A phenylalanine on a target strand sits at the heart of this site, offering its aromatic ring to the binder's sheet. It belongs to a WD40 repeat domain-containing protein from an unclassified Amycolatopsis, and the binder is a 63-residue minibinder.

The target sequence, possibly one domain of the full protein: MRRWFREAAPPQISFATKSGEFRDIRTLTGHALPVTSLAFGPDGRSLASGSDDRTITVWTLADGTMKSTLRGHTDMVLALAYSPDGATLASGSQDGTLRLWDVATGLQIGRPLESGAGYVWSLAPSADGASLVAANGSTVVEWPLSRGAWLDRAGRPVAS

The starting design: MYLVAALSKDAEEFVKENGWKIAKAEKLKNGEKIITFFLPDEESLEKFKKWGENSALYAYVKL

This is the structural model for those sequences.
């Protein structure tokens, strides 16, 4: 890679989409440091990406544009999960917090959630969609989330 | 190494058949799944891409 040693190329996400009868690969560029997490919205119309640059970008996949950039984490964003209805995005970070975001506005919902159990490196909705399951360091933390709890930040962790 | 997210009905089975490590699987109401997984090298990525051309919506990034 002699011609590129002066400066590394910006991080990019490759996205395969369909337009009519053709498959097209698009490049999504906007993060300043490596992308470390990806999540599709449940309807396949949005993608969220989390990065070493401590931000999250939500992409509109129909045209490949950035819908919003979500700022607040103070370290790498390691995990992302959408709520089942796609209205809320959860993010987990090396800063030890889980944050909730309103996808339509790009604004953080409430305060950061902290279990005290270390990095939040994986997130998923539970099978029934009633909670958000987080991997924190070496433990599993479950945040009981109803739709109201996602919006109200009322859930408390259930550590294992 | 690559991080991949895929939306399809069949990607989880294909990923398991190839022995690739799944980070997360999420089942959707319509029977599709969102699968997040790792691929060890570019050869594996090209194999997934060939399968996925008509089978999945997917995004990937090099780690």
């Amino acid at each position: 890679m002699r011609r590129w040693f002066r400066e590394a190329a910006p991080p990019q996400i490759s996205f395969a989409t369909k337009s009519g009868e053709f498959r097209d690969i698009r490049t999504l560029t906007g993060h300043a440091l490596p992308v470390t997490s990806l999540a599709f919205g449940p309807d396949g119309r949005s993608l969220a990406s989390g990065s070493d640059d401590r931000t999250i970008t939500v992409w509109t996949l129909a045209d490949g544009t950035m819908k919003s950039t979500l700022r607040g984490h103070t370290d790498m964003v390691l995990a992302l999960a959408y709520s089942p209805d796609g209205a809320t995005l959860a993010s987990g970070s090396q800063d030890g917090t889980l944050r909730l975001w309103d996808v339509a506005t790009g604004l953080q919902i409430g305060r950061p959630l902290e279990s005290g159990a270390g990095y939040v490196w994986s997130l998923a909705p539970s099978a029934d969609g009633a909670s958000l399951v987080a991997a924190n360091g070496s433990t599993v933390v479950e945040w009981p989330l109803s739709r109201g709890a996602w919006l109200d930040r009322a859930g408390r962790p259930v550590a294992s | 190494m690559y991080l991949v997210a895929a939306l399809s009905k069949d990607a989880e089975e294909f990923v398991k058949e190839n022995g690739w490590k799944i980070a997360k699987a999420e089942k959707l109401k319509n029977g599709e799944k969102i699968i997040t997984f790792f691929l060890p090298d570019e050869e594996s990525l090209e194999k997934f891409k060939k399968w996925g051309e008509n089978s999945a919506l997917y995004a990937y990034v090099k780690l």

All structures and shifts in binding described here are computed, with no experiment to check them.

That phenylalanine is target Phe40, initially touched by binder Ala5, Ile34, Leu57 and Ala59. The binder's fourth strand pairs with a target strand, Tyr58 and Tyr60 forming backbone hydrogen bonds with target Ala16 and Ser14. Every change is made to the binder, starting from the best design so far.

The first mutant combines Gly52Ala, Asn54Val, Ala59Val and Tyr60Ser, and ranks far worse. No reliable bound structure emerges, so its contacts are unknown. Binder Ala59 originally nestles against target Phe15, Phe40 and Leu47, where a branched valine may not fit, but any of the changes could be responsible.

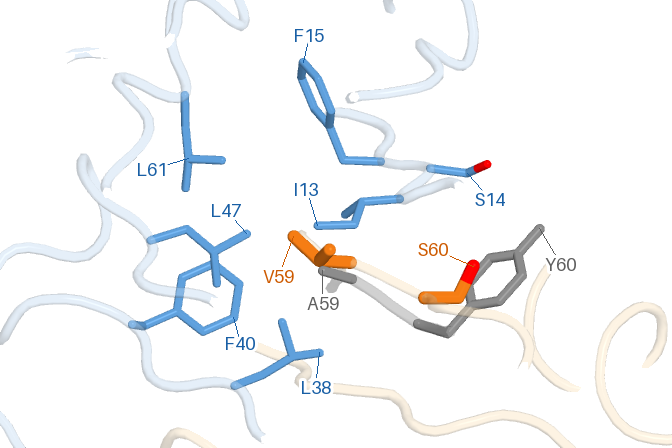
Ala59Val and Tyr60Ser near target Ser14, Phe15, Phe40 and Leu47, with old side chains gray, new ones orange and target residues blue. Here and below, any dashes link polar atoms that lie close in one sampled model; the text follows the consensus of the predictions, so the two can differ.

Leu3Met, Leu7Met, Lys24Glu and Tyr58Glu together give a predicted loss. Both first-strand methionines touch more of the target. Glu24 gains a hydrogen bond to target Ser122 but loses the lysine's bond to target Leu80. Glu58 trades packing against target Ala16 for a salt bridge with target Arg23, which may not repay the loss of the ring.

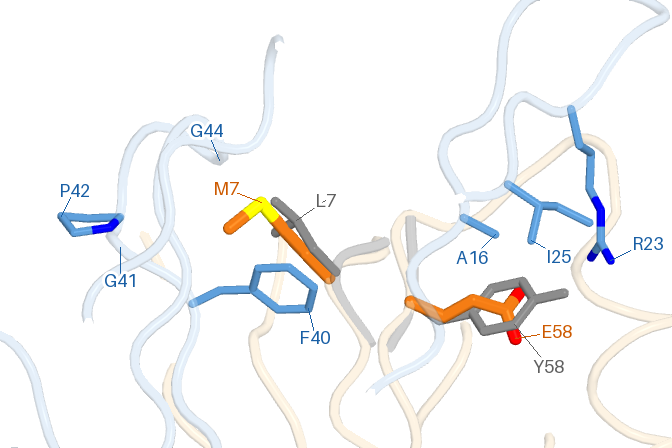
Tyr58Glu and Leu7Met with target Ala16, Arg23, Phe40 and Pro42.

With Ala23Lys and Glu53Phe, the design ranks better, and both changes carry forward. On the second strand, Lys23 reaches the backbone of target Leu78, where alanine had no lasting contact. On the second helix, Phe53 lies against target Arg23, although the backbone hydrogen bond there disappears. Lysine suits exposed carbonyls and aromatic rings suit arginine's flat face, so either could help.

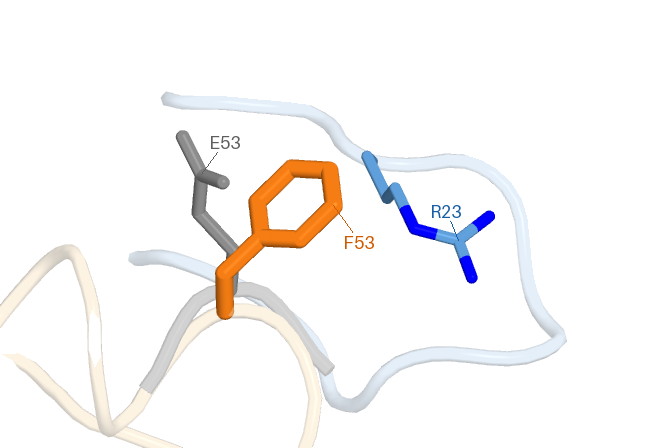
Glu53Phe beside target Arg23.

Val61Thr, made alone, brings a predicted gain and is kept. Threonine is shaped much like valine and preserves this fourth-strand position's contacts with target Ile13 and Val35. It also hydrogen-bonds to the backbone of target Gln12, the likely source of the gain.

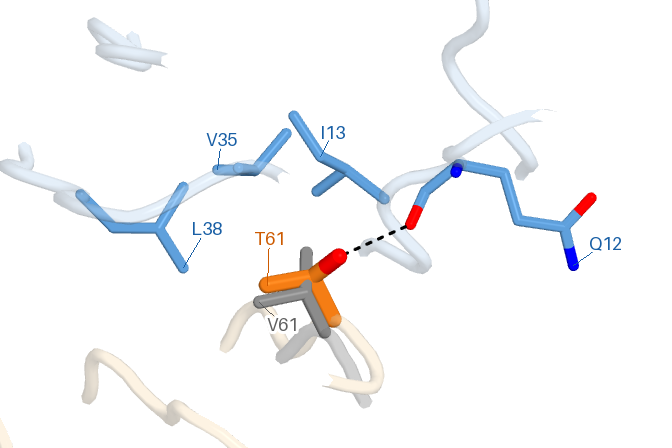
Val61Thr among target Gln12, Ile13 and Val35.

The next mutant carries Leu57Ser and Tyr58Phe and ranks higher, becoming the best design so far. Ser57 gives up target Phe15 and Gly44, but stays against Phe40, touches Thr17 and hydrogen-bonds to the Lys18 backbone. Phe58 keeps the strand pairing and adds target Ile25, a nonpolar neighbor that plausibly prefers a ring without a hydroxyl. Binder Leu7 also settles against target Phe40.

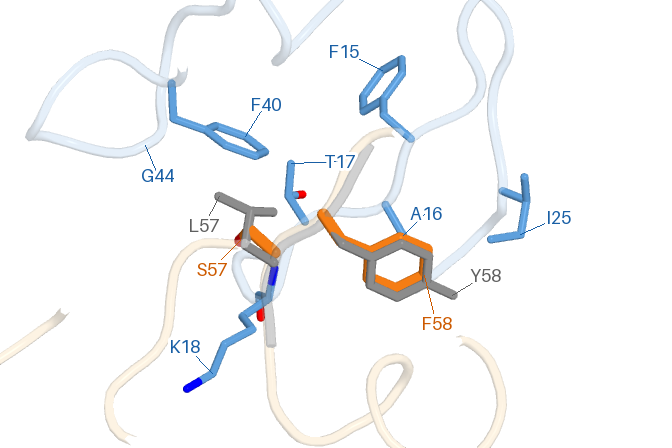
Tyr58Phe and Leu57Ser with target Ala16, Thr17, Lys18, Ile25 and Phe40.

After Leu28Lys and Ser57Gly, predicted binding is weaker. Lys28 stays against target Pro42 and adds a hydrogen bond to its backbone, so suspicion falls on Gly57. Lacking a side chain, it loses the bond to target Lys18 and only grazes Thr17 and Phe40; glycine may also loosen the strand.

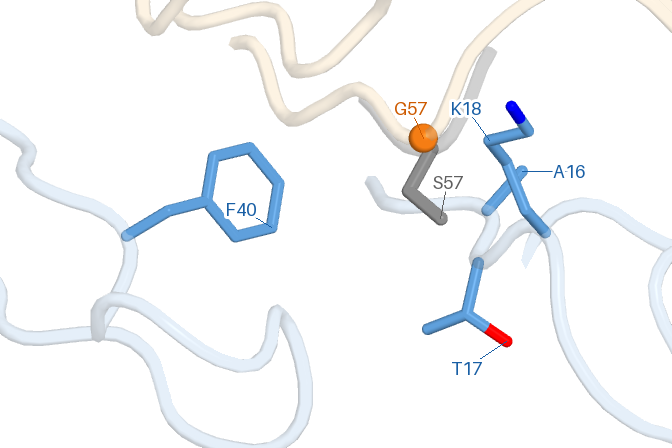
Ser57Gly near target Thr17, Lys18 and Phe40.

Pairing Ile34Trp with Phe58Tyr produces a large predicted loss. On the third strand, Trp34 meets target Ala39 instead of Phe40, while Tyr58 loses target Ile25. Binder Leu7 and Ser57 also come away from target Phe40, and binder Leu28 from target Pro42. Such widespread disruption suggests that the bulky tryptophan wedges the surfaces apart, though it is not tested alone.

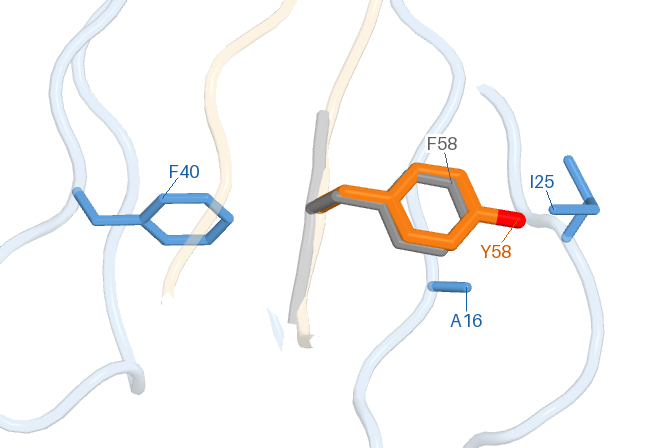
Phe58Tyr with target Ala16, Ile25 and Phe40.

A mutant with Ala5Asn, Lys24Ser, Glu26Gln and Lys29Pro ranks better, and all four changes stay. Asn5 exchanges alanine's packing against target Phe40 for hydrogen bonds to the backbone of target Leu38 and Phe40. Gln26 bonds to the backbone of target Tyr82, and Pro29, in a loop, meets target Pro84. Amides both donate and accept hydrogen bonds, which suits exposed backbone. These additions apparently outweigh the loss of Lys24's bonds to target Leu80 and Leu123, and of Ile34's contact with target Phe40.

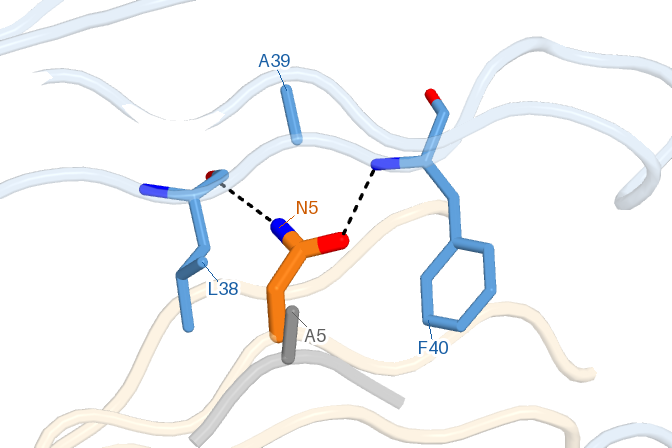
Ala5Asn alongside target Leu38, Ala39 and Phe40.

Leu7Ile with Phe58Glu ranks lower. Ile7 still touches target Phe40, and Glu58 again forms a salt bridge with target Arg23. However, binder positions 49, 53 and 58 all lose their packing against target Ile25. An exposed charge pair seems a poor substitute for this nonpolar cluster.

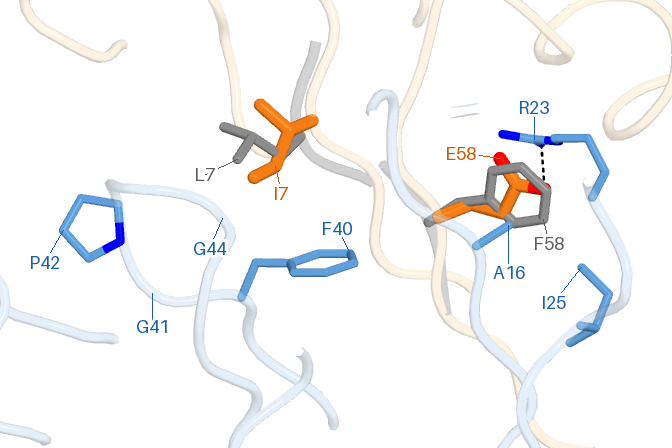
Phe58Glu and Leu7Ile with target Ala16, Arg23, Ile25 and Phe40.

When Glu32Tyr, Thr36Leu, Lys49Phe and Thr61Tyr come together, predicted binding is far weaker. Tyr32 forfeits a salt bridge with target Lys18. Tyr61 spreads onto target Pro11 and Pro34 but loses the hydrogen bond to target Gln12. Contacts at binder positions 36 and 49 hardly change, while binder Asn5 and Lys23 lose their bonds to target Leu38 and Trp121, respectively. The added bulk probably cannot replace those polar links.

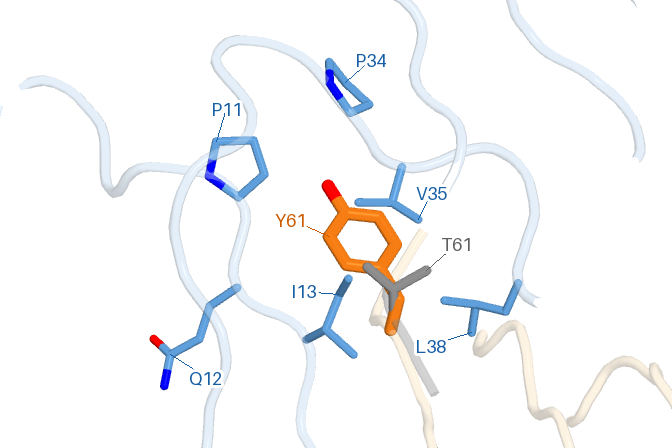
Thr61Tyr among target Pro11, Gln12, Pro34 and Val35.

Ala25Tyr plus Glu32Asp leaves the ranking about level, and neither is kept. Position 25 only brushes target Ala124 with either side chain. The shorter Asp32 loses the salt bridge to target Lys18, suggesting that this bridge matters little and does not alone explain the previous result.

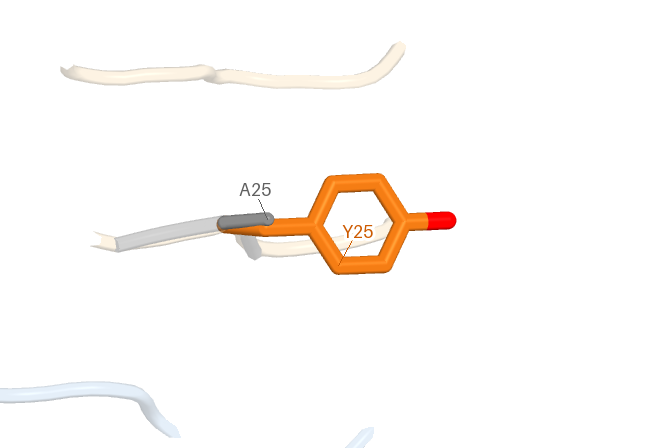
Ala25Tyr, with no target residue near enough to draw.

The combination of Lys23Glu, Gln26Arg, Phe53Trp and Ala56Ile ranks worse. Arg26 retains glutamine's contacts, and Ile56 remains peripheral. Glu23, unable to donate hydrogen bonds as lysine does, loses those to the backbone of target Leu78 and Trp121. Trp53 keeps target Arg23 but loses Ala16, Phe22 and Ile25, which Phe53 reaches by this stage. Either loss could account for the result.

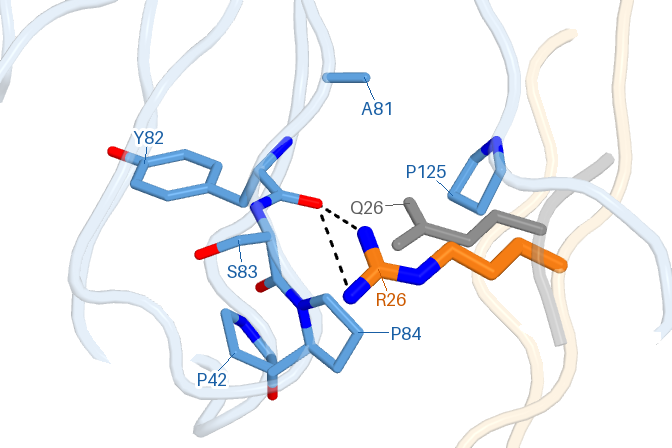
Gln26Arg near target Tyr82, Pro84 and Pro125.

Leu7Thr and Lys49Gln lead to a predicted loss. The smaller Thr7 scarcely reaches target Phe40, and Gln49, on the second helix, slips away from target Ile25. Both changes remove hydrocarbon surface, which these nonpolar residues presumably favor.

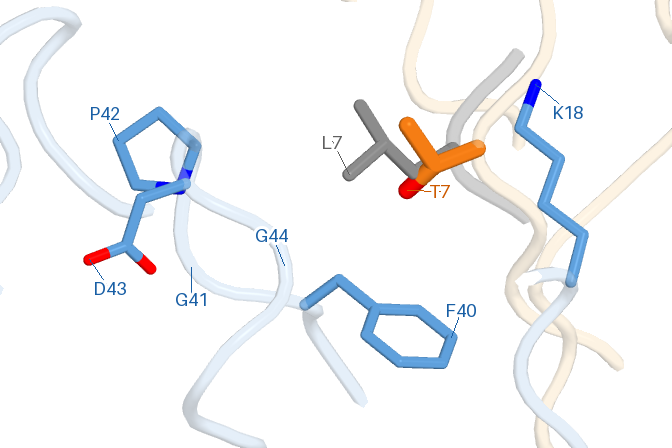
Leu7Thr beside target Lys18, Phe40 and Pro42.

Leu63Phe makes no appreciable difference to predicted binding and is not retained. At the binder's C terminus, either side chain only skims target Val35, so the ring has little to work with.

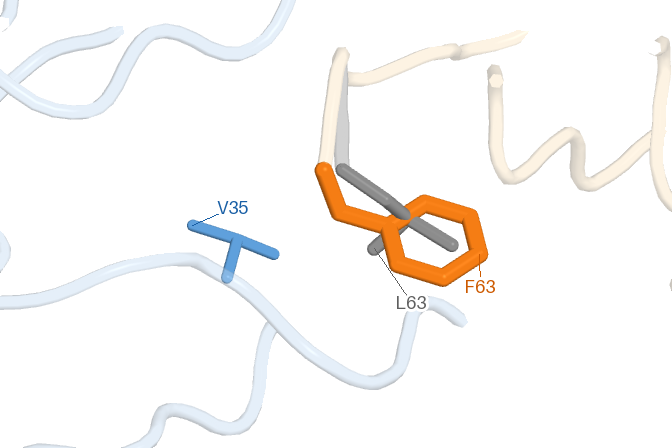
Leu63Phe near target Val35.

With Pro29Gln, the design ranks about the same, so proline stays. The loop residue swaps contact with target Pro84 for contact with target Ala127. This suggests that proline itself is not essential to the gain of the mutant that introduced it.

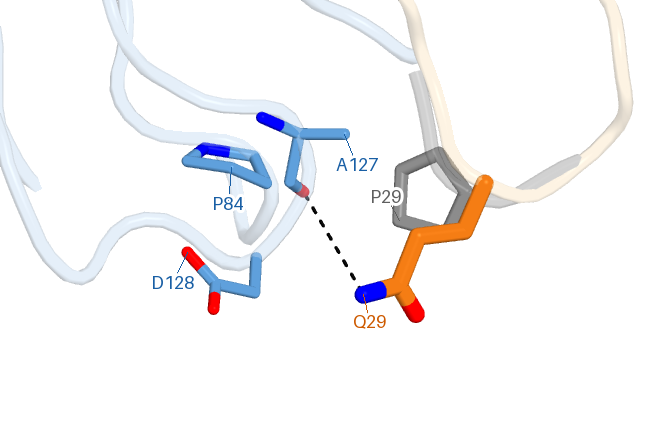
Pro29Gln with target Pro84, Ala127 and Asp128.

Lys27Asn leaves predicted binding essentially unchanged and is set aside. The second-strand lysine has only glancing contact with target Ser126 and Ala127, so little is lost when asparagine makes no steady contact.

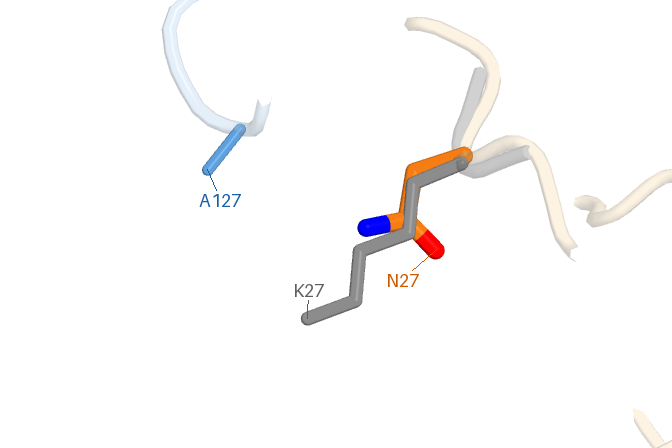
Lys27Asn near target Ala127.

The overall best design is the one completed by Ala5Asn, Lys24Ser, Glu26Gln and Lys29Pro, which also carries Ala23Lys, Glu53Phe, Leu57Ser, Tyr58Phe and Val61Thr. It ranks far higher than the start, and its interface is predicted with confidence.

Its sequence: MYLVNALSKDAEEFVKENGWKIKSAQKLPNGEKIITFFLPDEESLEKFKKWGFNSASFAYTKL

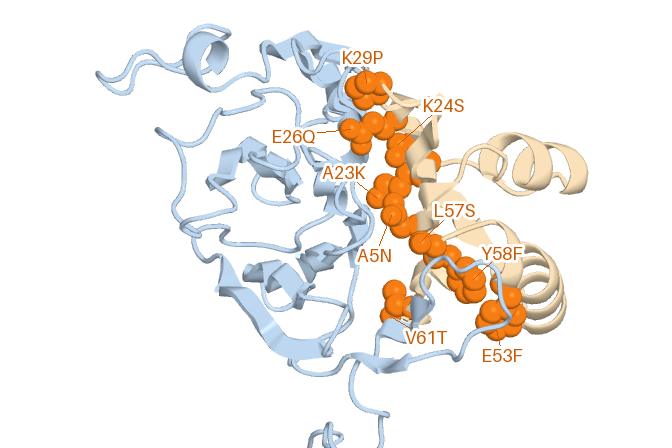
The whole final complex, with the target pale blue, the binder pale orange and side chains that differ from the start as orange spheres.

For this target, the predictions favor a binder strand that pairs through positions 58 and 60 with target Ser14 and Ala16, supported by closely fitted nonpolar contacts. Binder Leu7 and the small Ala59 meet target Phe40, while Phe53, Phe58 and the long chain of Lys49 cover target Ile25. The predictions also favor side chains that hydrogen-bond to exposed target backbone: asparagine at binder position 5, lysine at 23, glutamine at 26, serine at 57 and threonine at 61. Of these, only the threonine's benefit is shown in isolation.

The choices to avoid, all inferred from mutants with several changes, are extra bulk at binder positions 34, 59 and 61, glutamate at 23 or 58, tryptophan at 53, glycine at 57 and a small polar residue at 7. Positions 25, 27, 29 and 63 tolerate the changes tried, with no predicted gain.